The binder covers a patch of beta strands formed by the two ends of the target chain, along with the loops at its edge. The target is a PEP-utilising enzyme mobile domain-containing protein from the Parcubacteria group, and the binder is an antibody Fv. Every structure and binding outcome here is computed; none has been measured.

Target sequence: MIISGKVKIIRRQSDYYDITEEVIIVAKRTTPDIVVVMDKVLAIVTEVNSKLHHAAIISREYNKPLVMGVENATRKYKDGDIIFINIDKKIIC

Starting design: VH: EVQLVESGGGLVQPGGSLRLSCAASGFTISSAIMHWVRQAPGKGLEWVASIFLKFEGTSYADSVKGRFTISADTSKNTAYLQMNSLRAEDTAVYYCARDNFDPRIDSRYGFQSLGYWGQGTLVTVSS VL: DIQMTQSPSSLSASVGDRVTITCRASQSRSEGFAWYQQKPGKAPKLLIYSATSLQSGVPSRFSGSRSGTDFTLTISSLQPEDFATYYCQQGYGLVLTFGQGTKVEIK

Predicted starting complex, target first:
């Protein structure tokens, strides 16, 4: 599965309110307010690499692609970056 | 100067095969996204296939899946479209194009847009 | 399943007219949306990328806009060289989808 889109970095709950169009969420870990904007989420990228209930449950429940364990993702990418994700190979450009 | 030159088109019978080439200059295809787009006589544009080598990604239109293969040879800076099991509805001018995505240039605004096109090569599938 | 509905399929207009072409897309994103011009016997030429951004070398009489899933190409004052067919295109990942085209004929 190959997707592309604009990065939105989530550092705090208020950052979700900046989302006005479809985005790829990039965060250290998911937080509950992601559900409010899920209709605009193309994919989720997290730094944590554990099968935490929240990220894994939300990804499955809403049928959203997830890549976990992307080291320093919130430092590596910036809001507004356009990225491509190969979900199956876990490659991000 | 970016240039794309297609070749390999011609007349072929239904069920036959052809390989199209897209020779690229002015950039390195290993870091680019390359597309094939076709246009049947008197018809509109139809996207066919894409390759992003650095990304290990390929994509195909449903109309060509299982019959066409997009590939590239980085030593020749050339993209290819292998077309097998050709049908009459595959008759078209085939264009190669480069996506404007290039992280080393200001291409992030132009991704999934085709700023550079070849001249096209005609494929005719007829008995 | 991505669908693009481009309208009208053709139109006739005079030099100096304001011309509007519309595409309804399945995705409401500006990124990955483009407009192309194609003249007979030639490859398409990119006019607008990211729904509203003018490609380098394209005259400023061309503009693009978006409202939700409706995308519009406008030619503010039609010139003789604008006689061509126009295509919208949406992309996602490595997949592209073109509209059916709009032929602009000069009266």

Numbering runs sequentially along each chain, not by an antibody scheme, and binder residues are marked VH or VL. Each mutant is built on the best design so far and compared with it.

The first mutant is VH S59D, in CDR-H2, where the serine only grazes target Ile2. Put simply, the mutant is predicted to stick to the target about as well as before, so the starting design stays. The aspartate makes no steady contact, and the position probably lies too far out for the added charge to matter.

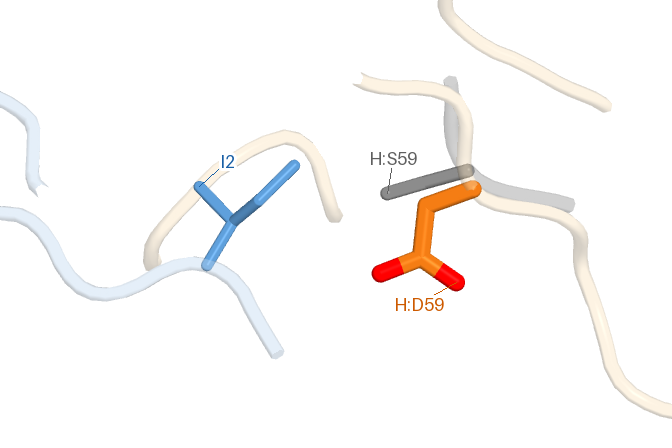
VH S59D beside target Ile2, with the old side chain in gray, the new one in orange and target residues in blue. Here and below, any dashes link polar atoms that lie close in one sampled model; only those that persist from model to model count as bonds in the text.

VL R29F replaces a CDR-L1 arginine that lies against target Glu22 and forms a salt bridge with it. This mutant is predicted to bind more weakly, and it is dropped. It has no reliably modelled pose, so there are no new contacts to read. A phenyl ring cannot pair with a carboxylate, which makes the missing salt bridge a plausible cause.

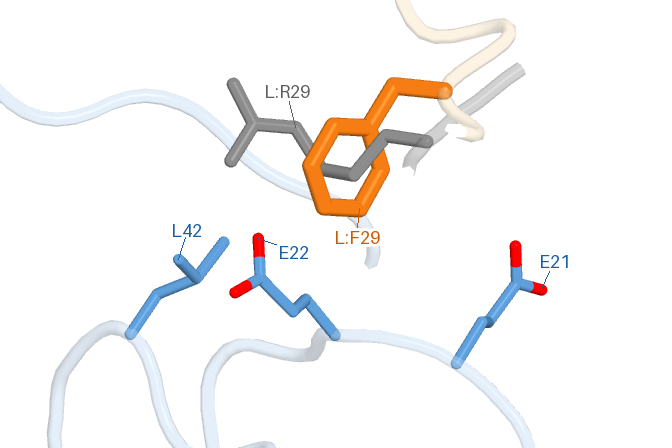
VL R29F with target Glu21, Glu22 and Leu42.

VL E31T changes another CDR-L1 residue. The glutamate rests on target Lys6 and Ile82 and forms a salt bridge with Lys6, while also sitting near the like charge of target Glu21. As far as predicted binding goes, the mutation is beneficial, and it is carried forward. The threonine hydrogen-bonds to target Ser4 and packs against Ser4, Gly5 and Ile82. Meanwhile, VH Gln112 comes onto target Phe84 and VH Phe101 leaves it. Relief from the repulsion with Glu21, together with a closer fit to the strand, may outweigh the lost salt bridge.

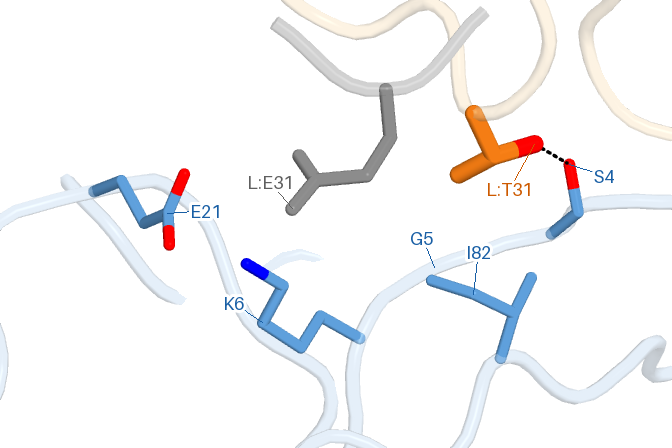
VL E31T with target Ser4, Gly5, Lys6, Glu21 and Ile82.

Next comes VL R29K + G93L. Here VL Arg29 pairs with target Glu22 and leans on Leu42, while VL Gly93, in CDR-L3, hydrogen-bonds through its backbone to target Ser4. The pair greatly weakens predicted binding and is discarded. No dependable pose emerges. Lysine keeps the positive charge, so one suspects that leucine crowds a close backbone approach, but the two mutations are not tested separately.

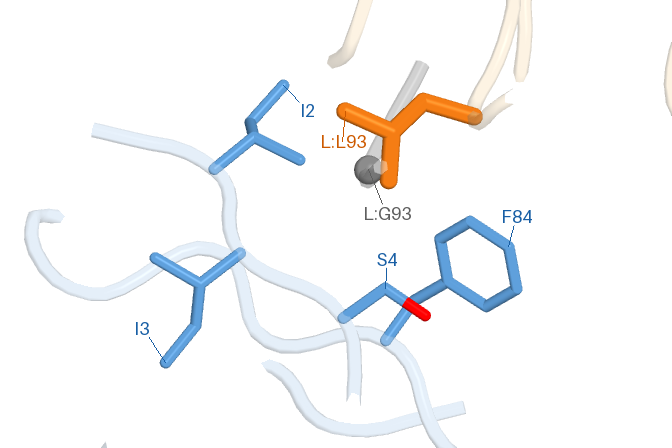
The VL G93L site with target Ile2, Ile3, Ser4 and Phe84.

VH R108D reverses the charge of a CDR-H3 arginine that now only brushes target Tyr77, Ile82 and Ile83. The mutant is expected to stick to the target far less tightly, so the arginine stays. Again the pose is uncertain. Such light contacts do not explain so large a loss, although a carboxylate could be unwelcome near target Asp81 or could unsettle the loop itself.

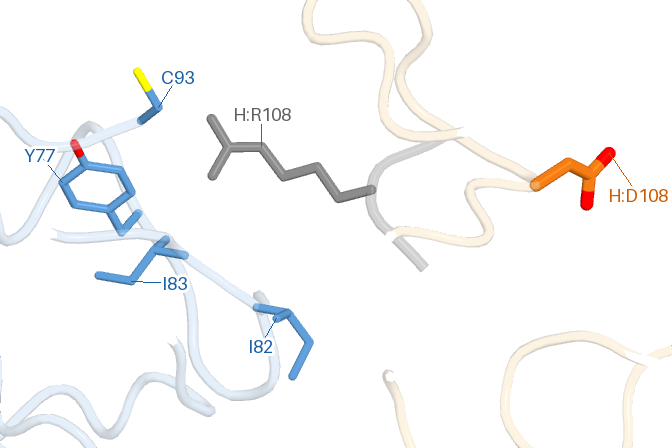
VH R108D, laid onto the earlier design's pose, with target Tyr77, Ile82, Ile83 and Cys93.

VH R108K puts lysine in place of that same lightly touching arginine. In the prediction, this mutant binds about as strongly as the best design so far, which remains unchanged. The lysine just reaches target Ile82, and VH Phe101 regains target Phe84 as VL Leu94 loses it. Taken with the aspartate result, this suggests that positive charge or a long side chain matters more here than the guanidinium group.

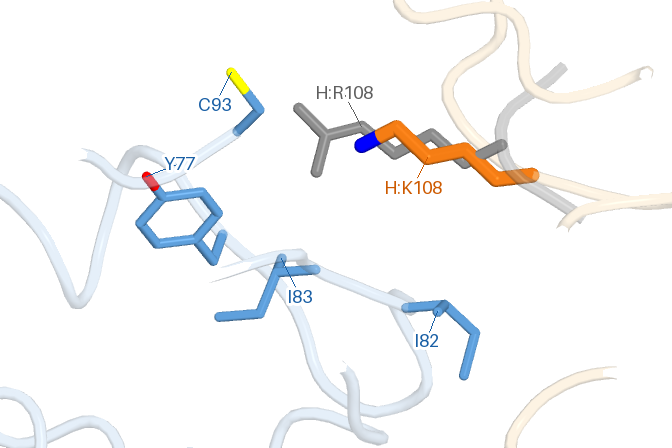
VH R108K with target Tyr77, Ile82, Ile83 and Cys93.

VH F101W + Y109K alters two CDR-H3 aromatics. The phenylalanine has no steady contact at this stage, and the tyrosine skims target Gly80 and Asp81. For predicted binding, the combination is beneficial, and both mutations are kept. The tryptophan packs against target Cys93, while the lysine holds no lasting contact. The larger ring might help through its reach, or the lysine through a general attraction toward Asp81, but this mutant cannot divide the credit.

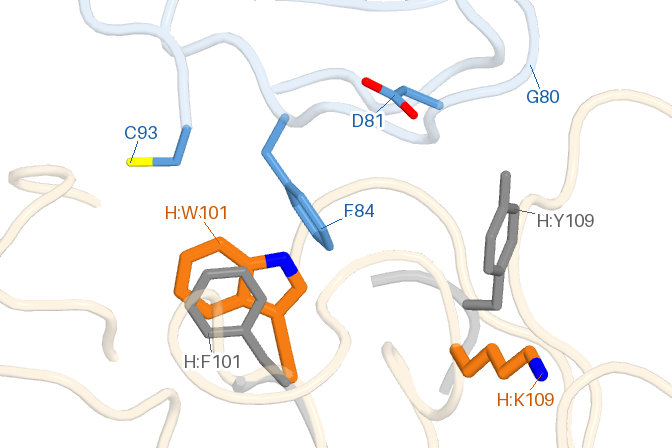
VH F101W + Y109K with target Gly80, Asp81, Phe84 and Cys93.

VH F55I changes a CDR-H2 residue in the middle of the interface. The phenylalanine lies against target Ile2, Phe84, Ile85, Asn86, Ile91 and Cys93, and its backbone hydrogen-bonds to Asn86. The mutation greatly improves predicted binding, making this the best design so far. Isoleucine keeps the hydrogen bond and most of the packing, trading target Ile85 for Ile92.

Its neighbours also settle in: VH Phe52 packs against target Phe84, VH Lys54 against Cys93 and VH Glu56 against Lys89, though VL Thr31 loses its packing on Ser4, Gly5 and Ile82. A compact, branched side chain probably suits this hydrophobic patch better than a ring, letting the whole loop sit closer.

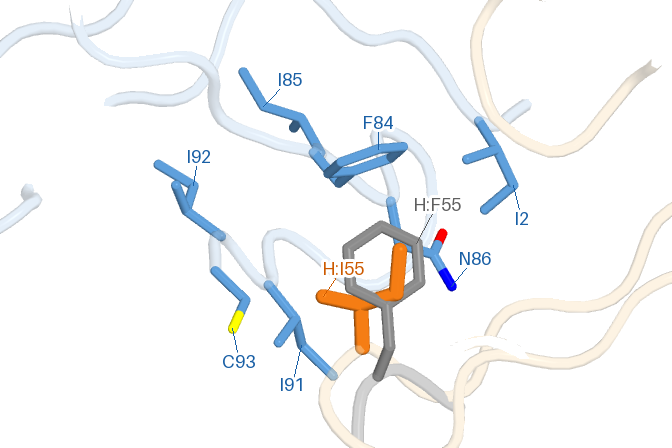
VH F55I with target Ile2, Phe84, Ile85, Asn86, Ile91, Ile92 and Cys93.

VL S28D modifies a CDR-L1 serine that makes only glancing contact with target Glu22. The modelled binder sticks to the target much as before, and the mutation is not taken up. The aspartate is just as marginal, presumably too exposed to solvent for the two negative charges to repel much.

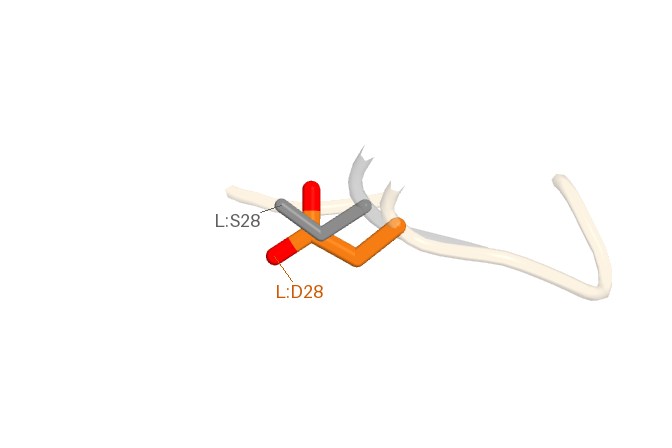
Close-up of VL S28D, with no target residue near enough to be drawn.

VH G57T adds a side chain in CDR-H2, where the glycine lightly touches target Ile2 and Asn86. This mutant is computed to bind far more weakly than the best design so far, so the glycine stays. The threonine does pack against target Ile2, but VH Ile55 loses Phe84 and Ile92, and VL Tyr92 loses Ile3. Glycine may allow a backbone shape or a close approach that a beta-branched residue cannot manage.

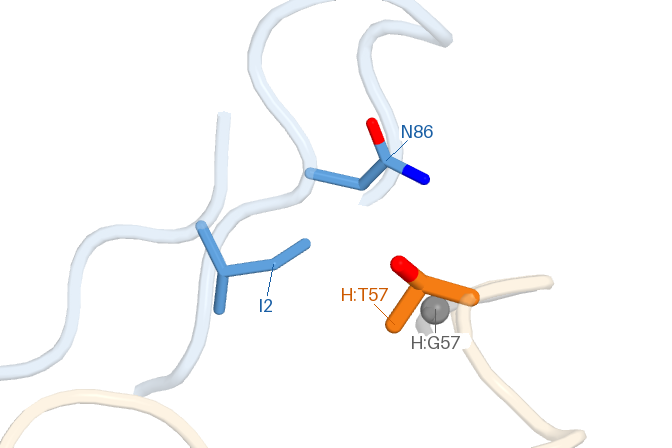
VH G57T with target Ile2 and Asn86.

VH W101F + VL S30T restores the original phenylalanine in CDR-H3 and changes a serine in CDR-L1. The tryptophan now rests on target Phe84 and Cys93, and the serine has no steady partner. As far as predicted binding goes, the pair is neutral, and neither mutation is kept.

The phenylalanine packs against target Ile82 and Phe84, and the threonine hydrogen-bonds to the backbone of target Glu22. VH Pro103 picks up Cys93 and VH Arg108 picks up Ile82. Against that, VH Ile55 leaves Phe84, and VH Ser107 loses its hydrogen bonds to Asp81 and the Ile82 backbone. The gains and losses appear to cancel.

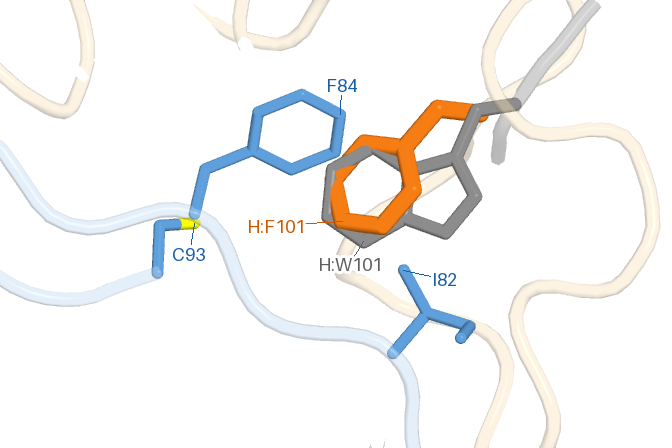
The VH W101F site with target Ile82, Phe84 and Cys93.

VL S30R gives that unengaged serine position a long, positive side chain. It has no clear effect on predicted binding and is left out. The arginine forms a salt bridge with target Glu21 but also comes close to target Lys6, so repulsion may offset the attraction.

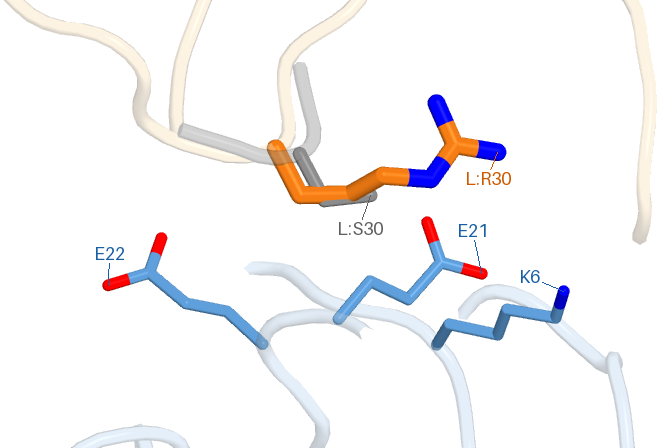
VL S30R with target Lys6, Glu21 and Glu22.

VH W101F on its own removes the tryptophan lying on target Phe84 and Cys93. Put simply, the mutant is predicted to hold the target about as tightly as before, and the tryptophan stays. The phenylalanine again sits on target Ile82 and Phe84, with VH Pro103 and Arg108 gaining the same packing and VH Ser107 losing its hydrogen bonds. Either aromatic seems to serve in this background, which is a reason not to credit tryptophan alone for the gain from VH F101W + Y109K.

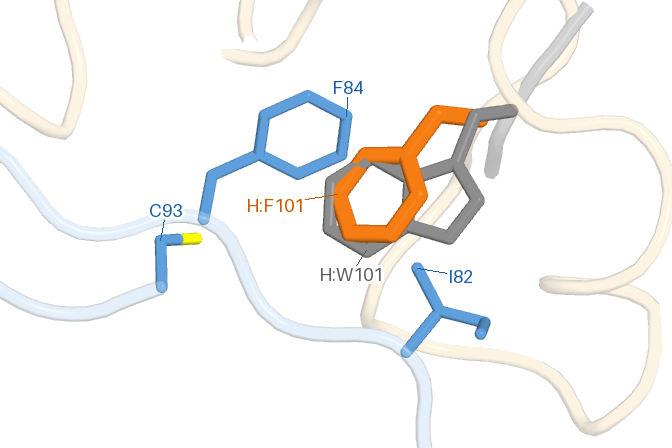
VH W101F with target Ile82, Phe84 and Cys93.

VL L94K puts a charge in place of the CDR-L3 leucine that packs against target Ile2 and Phe84. The mutant is predicted to bind far more weakly and is set aside. The lysine lies against target Met1 and Ile3 instead, and the interface shifts. New hydrogen bonds join VH Ser59 to the Ile2 backbone and VL Tyr92 to Glu22, but VH Trp101 loses Cys93, VH Ser107 loses its bond to Asp81 and VL Tyr92 loses Ile3. The likely problem is that a charged group cannot stand in for leucine on this greasy spot.

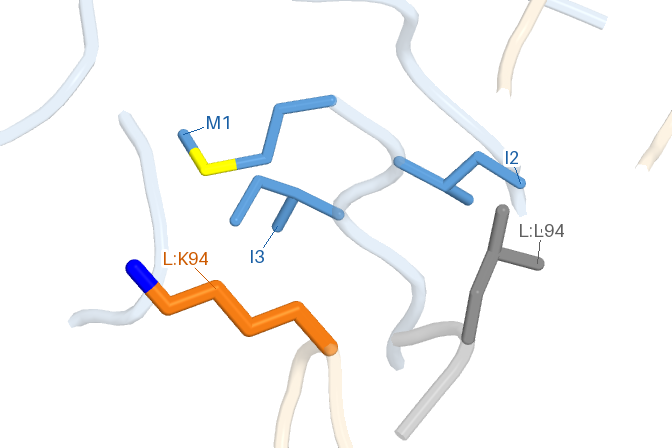
VL L94K, with the old binder laid onto the new pose, beside target Met1, Ile2 and Ile3.

VL L94F swaps the same leucine, on target Ile2 and Phe84, for an aromatic. For predicted binding this is strongly detrimental, and the leucine is retained. The ring still touches both residues, but VH Ile55 loses its packing on target Asn86 and Ile92, and VH Trp101 comes off Cys93. Hydrophobicity alone seems insufficient, perhaps because the extra bulk props the VH loops away from the strands.

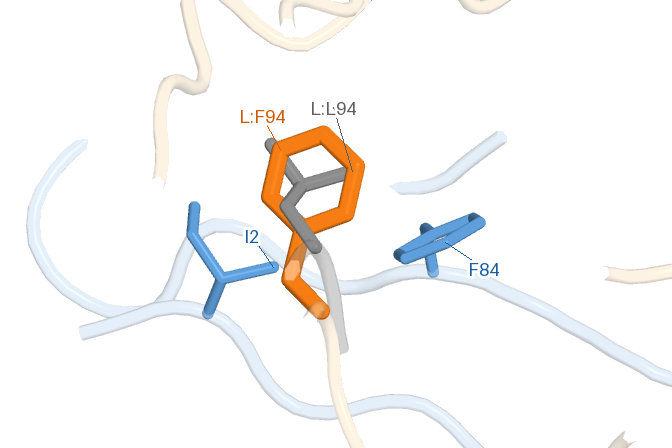
VL L94F with target Ile2 and Phe84.

VL Y92W + L94M changes the CDR-L3 tyrosine on target Ile3 together with the leucine on target Ile2 and Phe84. The pair weakens predicted binding and is not adopted. Tryptophan keeps Ile3, while methionine keeps Ile2 but misses Phe84. VH Glu56 also stops packing against target Lys89, and VL Arg29 against Glu22. This fits a preference for leucine's shape, though the tryptophan could share the blame.

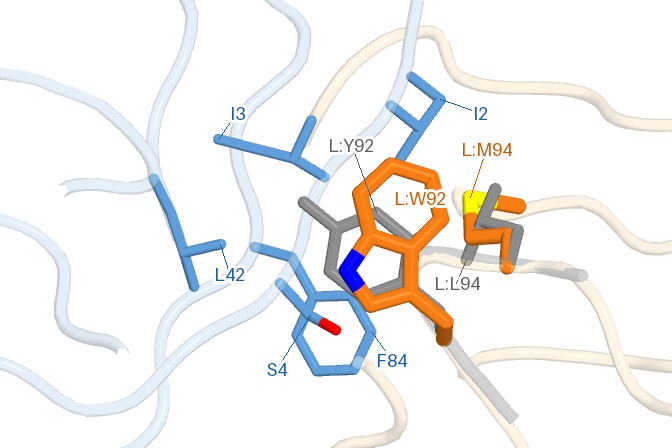
VL Y92W + L94M with target Ile2, Ile3, Ser4, Leu42 and Phe84.

VH T58I replaces a CDR-H2 threonine that sits just within reach of target Ile2. The mutant is expected to stick to the target about as well as before, so the threonine stays. The isoleucine finds no steady contact. VH Ile55 loses target Phe84 and Ile92, and VH Glu56 stops packing against Lys89. The same Ile55 losses accompany VH G57T, so they cannot by themselves explain that mutant's large drop.

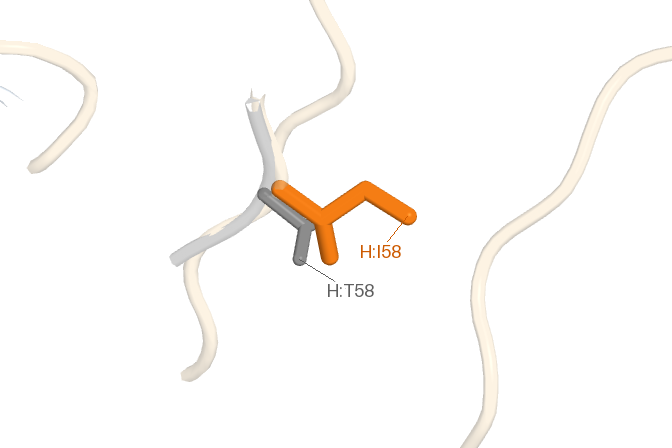
Close-up of VH T58I, with no target residue near enough to be drawn.

The best design overall carries VH F55I + F101W + Y109K and VL E31T. It is predicted to bind far better than the starting design, with a confidently modelled interface.

Final design: VH: EVQLVESGGGLVQPGGSLRLSCAASGFTISSAIMHWVRQAPGKGLEWVASIFLKIEGTSYADSVKGRFTISADTSKNTAYLQMNSLRAEDTAVYYCARDNWDPRIDSRKGFQSLGYWGQGTLVTVSS VL: DIQMTQSPSSLSASVGDRVTITCRASQSRSTGFAWYQQKPGKAPKLLIYSATSLQSGVPSRFSGSRSGTDFTLTISSLQPEDFATYYCQQGYGLVLTFGQGTKVEIK

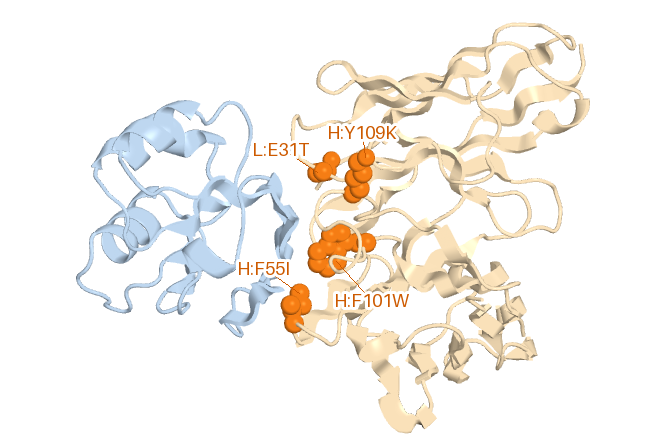
The whole final complex, with the target in pale blue, the binder in pale orange and the side chains that differ from the start as orange spheres.

The predictions favor closely fitted hydrophobic cover for target Ile2, Phe84, Ile91 and Cys93. That means a compact, branched isoleucine at VH 55 and leucine at VL 94, with either tryptophan or phenylalanine at VH 101. VH Ile33, Phe52 and Phe111 extend the packing in the model, though none is varied here.

Around that core, the modelled interface uses hydrogen bonds from VH Ile55 and Glu56 to target Asn86, from VH Ser107 to Asp81 and Ile82, and from VH Gln112 and VL Gly93 to Ser4. Salt bridges join VL Arg29 to target Glu22 and VH Glu56 to target Lys89. The predictions also favor arginine or lysine at VH 108, threonine over glutamate at VL 31, and keeping glycine at VH 57 and probably VL 93.

They argue against phenylalanine at VH 55, VL 29 or VL 94, lysine at VL 94 and aspartate at VH 108. The substitutions tried at the edges, at VH 58 and 59 and VL 28 and 30, make little predicted difference, even when they add a hydrogen bond or a salt bridge.